The target was FMN reductase (NADH) RutF, from Alphaproteobacteria.

Target sequence: MNMSHTSFTAAGPDEFRMGMRRLAAAVNVISTESDGELYGMLATAVCSVSAEPPTLLVCVNKSASACGPIAESKRFCVNVLSEKQQDLANQFLNVESTRRLDLCNWTRLATGAPAIEGSLVSFDCEVDQVIMSGTHAIFIGRVVVASLPEAASPLLYFDGAYSGMSAVA

Starting nanobody, numbered sequentially along the chain: EVKLVESGGGLVQPGGSLRLSCAASGFTSTIEDMGWYRQTPGKQRDLVADIWIGGRTNYGDSVKGRFTISRDNTKNTVYLQMNSLKPEDTAVYYCAADVYSGGPIMYWGQGTQVTVSS

In silico complex, binder last:
């Protein structure tokens, strides 16, 4: 006896994208240097992989200007933005990809990738592995240095909007 | 390299019309969601309208029936036709695009001023 009837359609790009916007996420800048040029891109697709060894991943569209440079230099920094860095995020497309770090102050950590000042944390990474999946490259990064300044509130992305946190008592 | 350039803003009398354009250049993959947000000083950006690659549209309540969004995927351009403009439509209008380069996130243009006054 099967009286339940469920119909569904394959997930299209629109439905997938609409759904993923509801997975609230911290806003990051992924930064690197290759051949004397600095690159940066906004990203939410960052995930912890392992603590021993310290490992994370980032998913980067192969068409993004930073993708090739990350693969070639084998290094990148994940800069978790604070809520005070919303103007940086808002203006990111206003400049050429190699001039985006002109929007902020930055310094070099162990890999030489730029780390953005004012970030909640900067994870300085060496590329361990690159996995191609569809339109994206997954960069598995070994975290060699983490810069953790004073605690602050994160910049969040949810359902089409940047926001900050409300405290939960 | 993706770049968003807005145009078509300006000064208009109440009841008038304007057409905003936003050209996205330098992208090599499909932009799934493009749209318009607006902001007045001291306030957050509010959705005006967006349009998804599959043709789905969404409008802010205050502009339904007066504004129409459309896109031309061959020119990578989104348009906002604004009719029956009111003084409360005065704002900076920002083009926005989700290029999905590193997960879901909205990229913004520099904005164009729309002023509705006599």
């Amino acid at each position: 006896m099967n009286m339940s009837h469920t119909s569904f359609t394959a997930a299209g790009p629109d439905e997938f994208r609409m759904g993923m916007r509801r997975l609230a996420a911290a806003v990051n800048v992924i930064s690197t240097e290759s051949d004397g040029e600095l690159y940066g891109m906004l990203a939410t697709a960052v995930c912890s992989v392992s603590a021993e060894p310290p490992t994370l991943l980032v998913c980067v569209n192969k068409s993004a200007s930073a993708c090739g440079p990350i693969a070639e230099s084998k290094r990148f920094c994940v800069n978790v933005l604070s809520e005070k860095q919303q103007d940086l995020a808002n203006q990111f497309l206003n400049v050429e990809s190699t001039r985006r770090l002109d929007l902020c102050n930055w310094t070099r950590l162990a890999t030489g990738a730029p780390a953005i000042e004012g970030s909640l944390v900067s994870f300085d990474c060496e590329v361990d592995q690159v996995i191609m999946s569809g339109t994206h490259a997954i960069f598995i990064g070994r975290v060699v240095v983490a810069s953790l300044p004073e605690a602050a509130s994160p910049l969040l992305y949810f359902d089409g909007a940047y926001s900050g946190m409300s405290a939960v008592a | 390299e993706v770049k968003l350039v807005e145009s078509g803003g300006g000064l208009v009398q109440p009841g008038g019309s304007l057409r905003l354009s936003c050209a996205a250049s330098g992208f090599t993959s499909t932009i799934e969601d493009m749209g318009w947000y607006r902001q007045t000083p001291g306030k957050q950006r509010d959705l005006v309208a967006d349009i998804w690659i599959g043709g789905r549209t969404n409008y802010g309540d205050s502009v339904k029936g007066r504004f129409t969004i459309s896109r031309d995927n061959t020119k990578n351009t989104v348009y906002l036709q604004m009719n029956s403009l009111k003084p409360e439509d005065t704002a900076v209008y920002y083009c926005a695009a989700d290029v999905y380069s590193g997960g879901p996130i909205m990229y913004w243009g520099q904005g164009t001023q729309v002023t509705v006054s006599s």

Every structure and outcome that follows was predicted by a structural model, and none was verified by measurement.

## Round 1: position 56

Should R56->Y be made in the binder's CDR2, the prediction went, recognition of the target would deteriorate. The arginine had rested against M18 on a target helix, whereas the tyrosine variant could not be placed reliably. Perhaps a bulky ring fitted there less easily than a flexible, polar side chain. We kept the starting design.

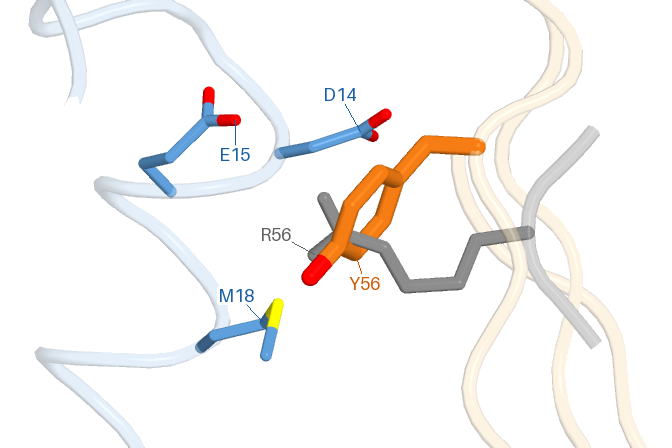
R56->Y, with the old side chain in gray, the new one in orange, and target residues D14, E15 and M18 in blue. Here and below, any dashes link polar atoms that lie close in one sampled model; the text follows the consensus of the predictions, so the two can differ.

## Round 2: positions 53 and 105

With I53->L and I105->Y in place, the modelled binder plausibly bound worse. In CDR2, I53 had only grazed target D14, while I105 in CDR3 had nestled among target V27, L42, Y157 and Y162. No dependable complex emerged. Tyrosine may have crowded that hydrophobic patch, but the changes were not tested separately, and neither was kept.

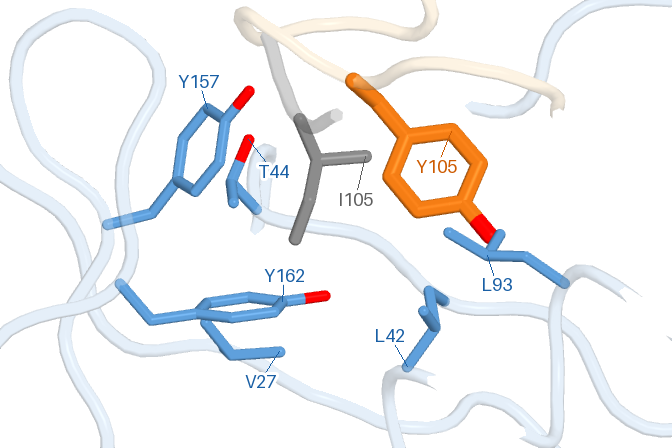
I105->Y among target V27, L42, Y157 and Y162.

## Round 3: position 100

For the Y100->Q variant, predicted affinity declined. This CDR3 tyrosine had lain against target F16, R17 and H136, with a backbone hydrogen bond to H136. Glutamine left the binding mode uncertain, probably because it could not replace the ring's broad packing surface. The tyrosine stayed.

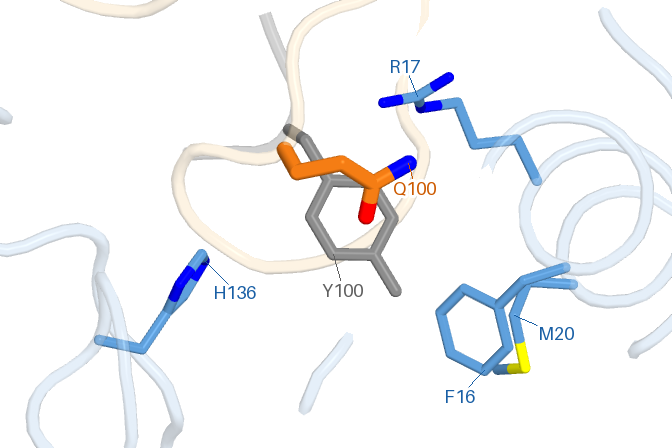
Y100->Q beside target F16, R17, M20 and H136.

## Round 4: positions 32 and 103

With E32->H and G103->A, the computed complex seemed far more loosely bound. In CDR1, E32 had leaned on target R17, close to the like charge of target D14. In CDR3, G103 had brushed target T44, A45 and C59. The variant had no convincing placement, so we could not tell whether removing the acid or enlarging the glycine did the damage. Both changes were dropped.

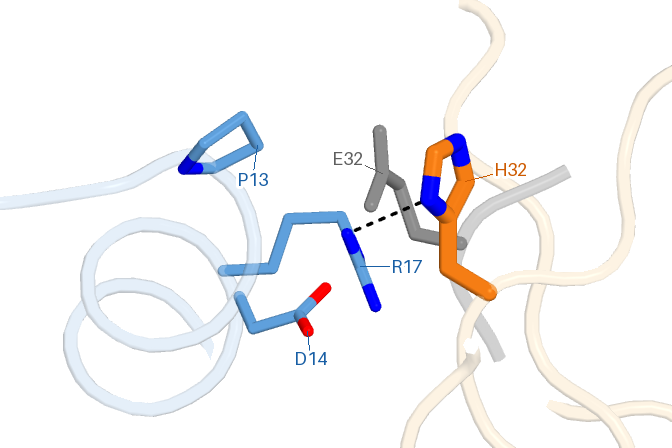
E32->H near target P13, D14 and R17.

## Round 5: positions 50 and 103

The variant carrying D50->G and G103->K was expected to bind the target far less tightly than the running best. Both original residues had made only glancing contact, CDR2's D50 with target R21 and G103 with target T44, A45 and C59. The variant's position was unresolved. Lysine may have overfilled a tight spot, although losing an acid near R21 could also have mattered. The starting design still stood.

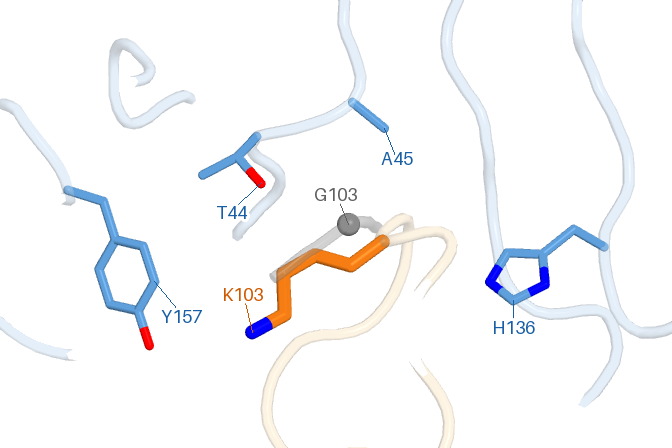
G103->K with target T44, A45, H136 and Y157.

## Round 6: position 52

Once W52->A was made, predicted recognition of the target improved, and this became the running best. The CDR2 tryptophan had covered target D14, R17, M18 and R21, while alanine reached only D14.

But consider what happened around it. Binder D33 gained a salt bridge to target R17, binder D50 gained one to target R21, and binder S29 formed a hydrogen bond to target S63, although binder E1 lost contacts. The large indole had possibly kept the acids from their partners.

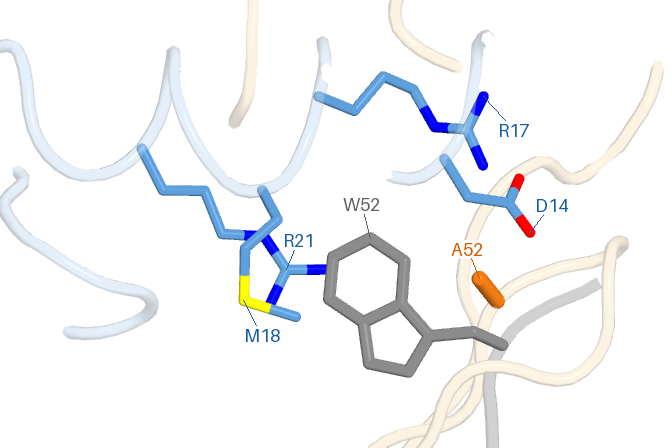
W52->A facing target D14, R17, M18 and R21.

## Round 7: position 100

With Y100->G in place, the binder was predicted to bind much worse. In the running best, the tyrosine had contacted target R17 and H136, and without it no trustworthy arrangement appeared. As with glutamine, the missing ring was a likely cause, and glycine may also have loosened the loop. We kept Y100.

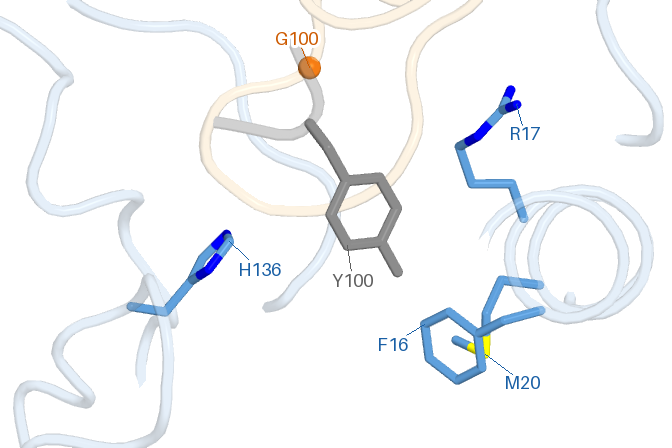
Y100->G beside target F16, R17, M20 and H136.

## Round 8: position 33

For the D33->R variant, computed affinity fell steeply. This CDR1 aspartate had formed a salt bridge with target R17, and the variant could not be positioned with confidence. Reversing the charge beside target R17 and R21 presumably turned attraction into repulsion. The aspartate remained.

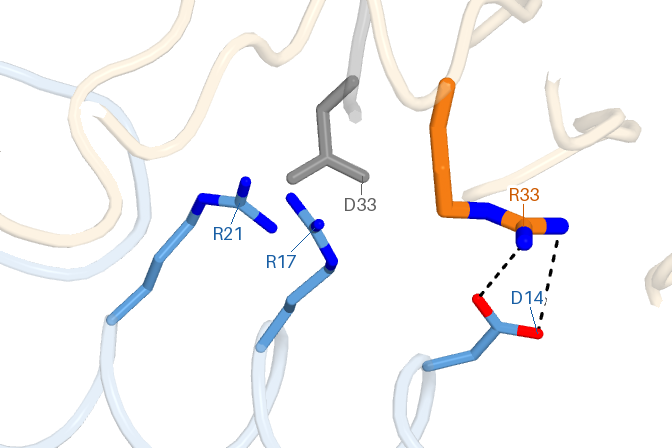
D33->R near target D14, R17 and R21.

## Round 9: position 104

With P104->K, the modelled complex seemed much more loosely bound. The CDR3 proline had sat against target M20 and R21 while its backbone hydrogen-bonded to target T44. Lysine gave no clear binding mode. It may have relaxed the loop's shape while bringing positive charge toward the target's arginines, and it was not retained.

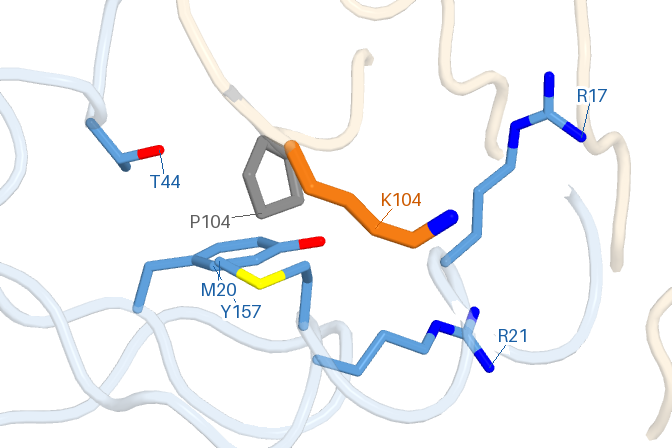
P104->K among target R17, M20, R21 and T44.

## Round 10: positions 32 and 56

The variant pairing E32->I with R56->I was predicted to bind far less tightly than the running best. Binder I32 still touched target R17, but lacked the salt bridge E32 had been making there. Binder R56 had paired with target E15 and lain on M18, whereas I56 scarcely reached target D14 and E15.

CDR3 also lost G102's hydrogen bond to target T44 and P104's contact with target R21. Giving up charge pairs without gaining packing was a plausible cause, and both changes were discarded.

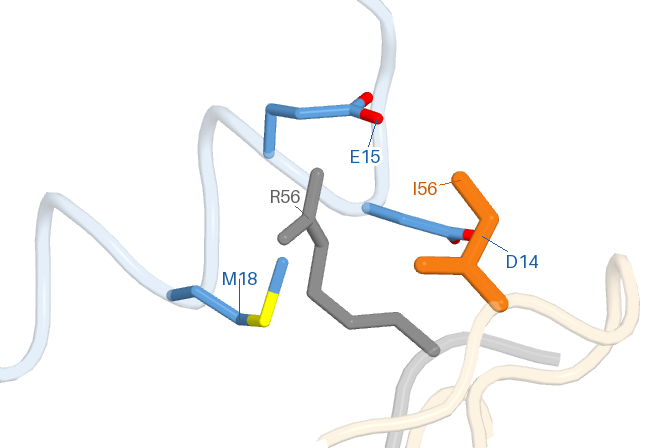
R56->I near target D14, E15 and M18.

## Round 11: positions 32 and 54

Should E32->D and G54->D be made, recognition was expected to deteriorate sharply. Binder E32 had paired with target R17, and G54 in CDR2 had made a backbone hydrogen bond to target D14. No reliable structure resulted. The shorter acid at 32 might have missed its partner, or the new acid at 54 might have repelled D14. Neither went forward.

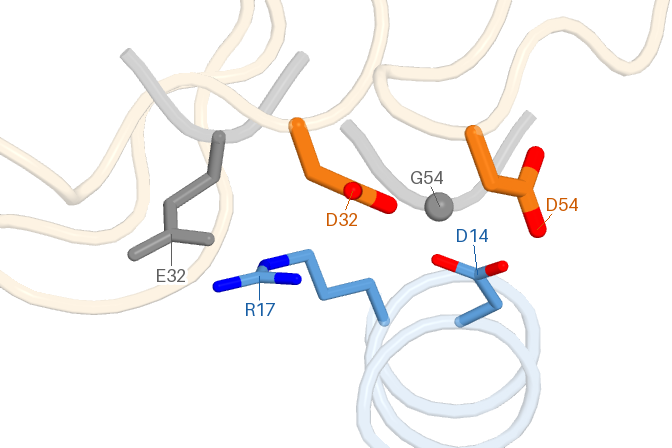
E32->D and G54->D with target D14 and R17.

## Round 12: position 32

With E32->W in place, the modelled binder plausibly bound better, and the change joined W52->A in the running best. Tryptophan gave up the salt bridge to target R17 but kept packing there and extended to target P13. A broad ring can lie well against both proline and arginine, which may have repaid the loss.

Elsewhere, binder R56 gained a salt bridge to target D14 and binder Q110 met target N94, while the losses included binder S29's hydrogen bond to target S63.

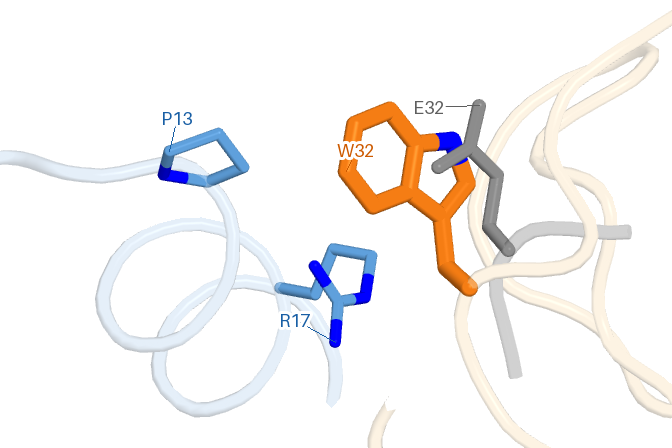
E32->W beside target P13 and R17.

## Round 13: positions 33 and 107

For the variant carrying D33->W and Y107->F, predicted affinity dropped heavily. By now binder D33 had salt bridges to both target R17 and R21. In CDR3, Y107 had contacted target L42 and L93 and hydrogen-bonded to the L42 backbone. With no credible complex to inspect, either the lost charge or the lost hydroxyl could have been responsible. Both changes were set aside.

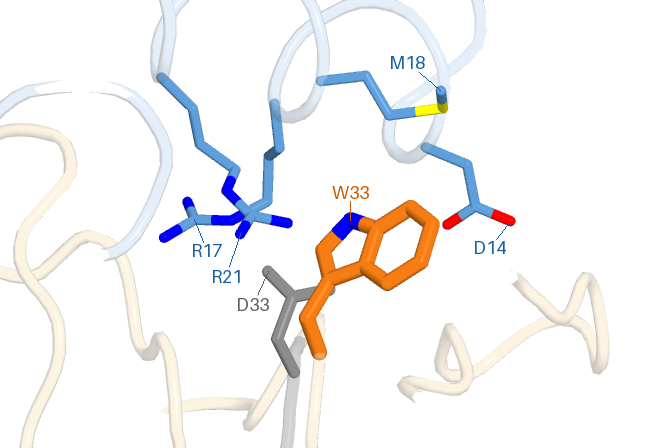
D33->W facing target D14, R17, M18 and R21.

## Round 14: position 102

With G102->I, the computed complex seemed far looser. This CDR3 glycine had hydrogen-bonded to target T44 and A45, backbone to backbone. Such a close approach probably left little room for a side chain, and the isoleucine variant found no secure placement. The glycine stayed.

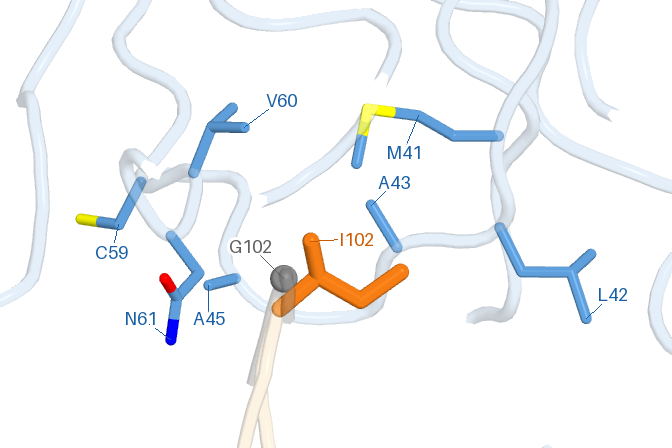
G102->I among target L42, A43, A45, C59 and N61.

## Round 15: positions 102 and 103

The variant combining G102->M and G103->F was expected to bind much less tightly than the running best. Binder G102 had bonded to the backbone of target T44 and A45, and G103 had skimmed the same residues. Again the binding mode was uncertain. Every variant that replaced either glycine had fared badly, suggesting that this stretch needed to remain small, and we kept both.

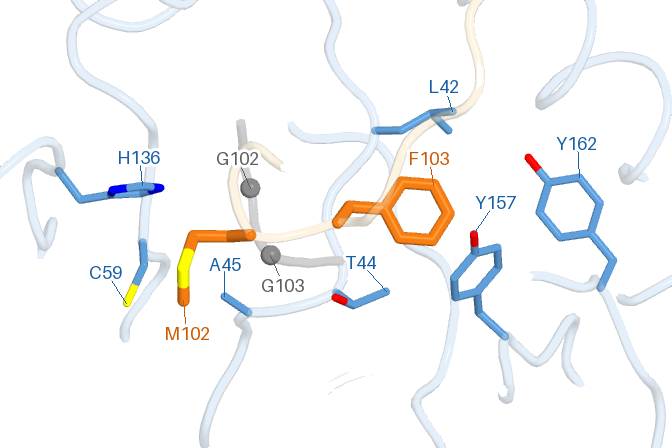
G102->M and G103->F near target T44, A45, C59 and H136.

## Round 16: position 104

When P104->V was made, predicted recognition deteriorated. Valine preserved proline's contact with target M20 and the backbone hydrogen bond to target T44, and it added packing against target R17, R21 and Y157. The contacts therefore did not explain the decline. Proline may have mattered for holding the loop's shape, which would fit the lysine result too. It remained in place.

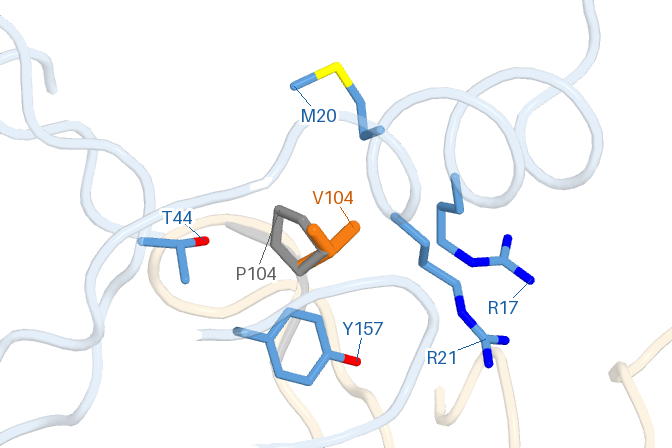
P104->V among target R17, M20, R21, T44 and Y157.

## Round 17: positions 52 and 56

With A52->Y and R56->N in place, the binder was predicted to bind better, and both entered the running best. Alanine had by then hardly reached the target, whereas tyrosine covered target D14, R17, M18 and R21 and hydrogen-bonded to R21. Asparagine traded salt bridges with target D14 and E15 for side-chain and backbone hydrogen bonds to D14, while still touching M18.

The backbone of binder G54 and G55 also bonded to target D14, and binder I53 met target P13. Unlike the original tryptophan, tyrosine seemed to cover the helix while leaving room for the neighbouring salt bridges, although neither change could be credited alone.

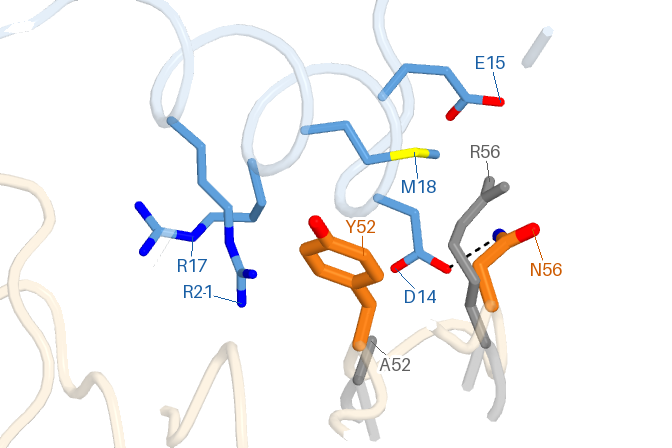
A52->Y and R56->N facing target D14, E15, R17, M18 and R21.

## Round 18: positions 33 and 50

For the variant with D33->E and D50->F, computed affinity declined. Binder E33 kept the salt bridge to target R17 but lost the one to R21, and binder F50 merely rested on R21 where aspartate had paired with it. Binder M106 also lost its hydrogen bond to target Y157, and binder W108 its contact with target Y162. Depriving R21 of its acidic partners was the likely cost, and neither change was kept.

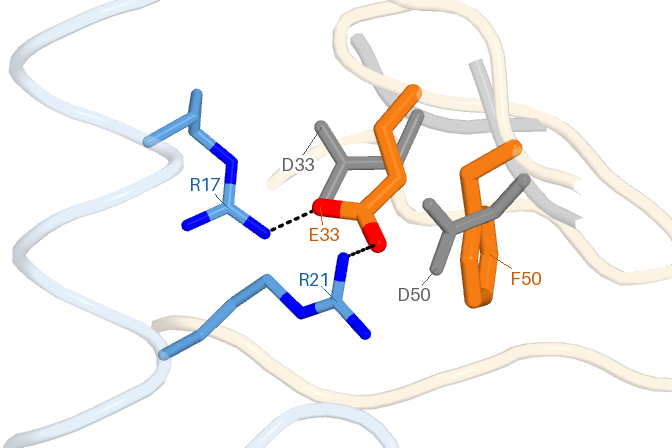
D33->E and D50->F beside target R17 and R21.

## What this target wanted

The best design came from round 17 and differed from the start by E32->W, W52->Y and R56->N. It was predicted to bind far better than the start, with moderate confidence in its interface.

Final sequence: EVKLVESGGGLVQPGGSLRLSCAASGFTSTIWDMGWYRQTPGKQRDLVADIYIGGNTNYGDSVKGRFTISRDNTKNTVYLQMNSLKPEDTAVYYCAADVYSGGPIMYWGQGTQVTVSS

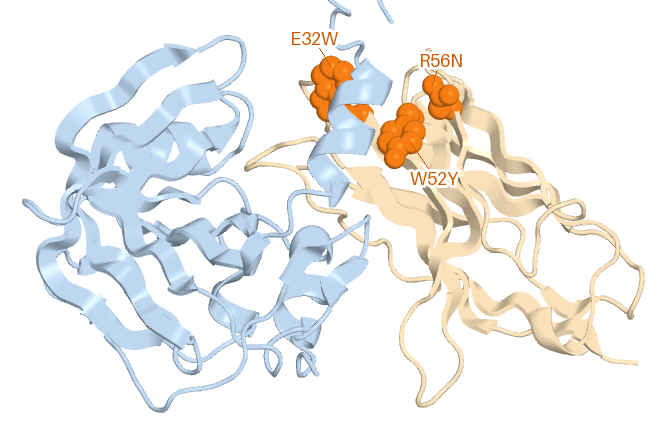
The whole final complex, with the target in pale blue, the binder in pale orange, and side chains that differ from the start as orange spheres.

Along the target helix from P13 to R21, the predictions favored aromatic packing combined with acidic partners for the arginines. On the binder, that meant tryptophan at 32, aspartates at 33 and 50, and tyrosine at 52 together with asparagine at 56, with the backbone of G54 and G55 engaging target D14.

In CDR3, they favored the original residues: a ring at 100 against target F16, R17 and H136, glycines at 102 and 103 beside target T44 and A45, and proline at 104. Binder I105 and Y107 covered the hydrophobic surface around target L42, though neither was varied alone.

The predictions argued against positive charge near the target's arginines, removing the aspartates that served them, and adding bulk at the CDR3 glycines. Nor did they always reward more contact: tryptophan at 52 and valine at 104 each touched more of the target than an alternative that fared better.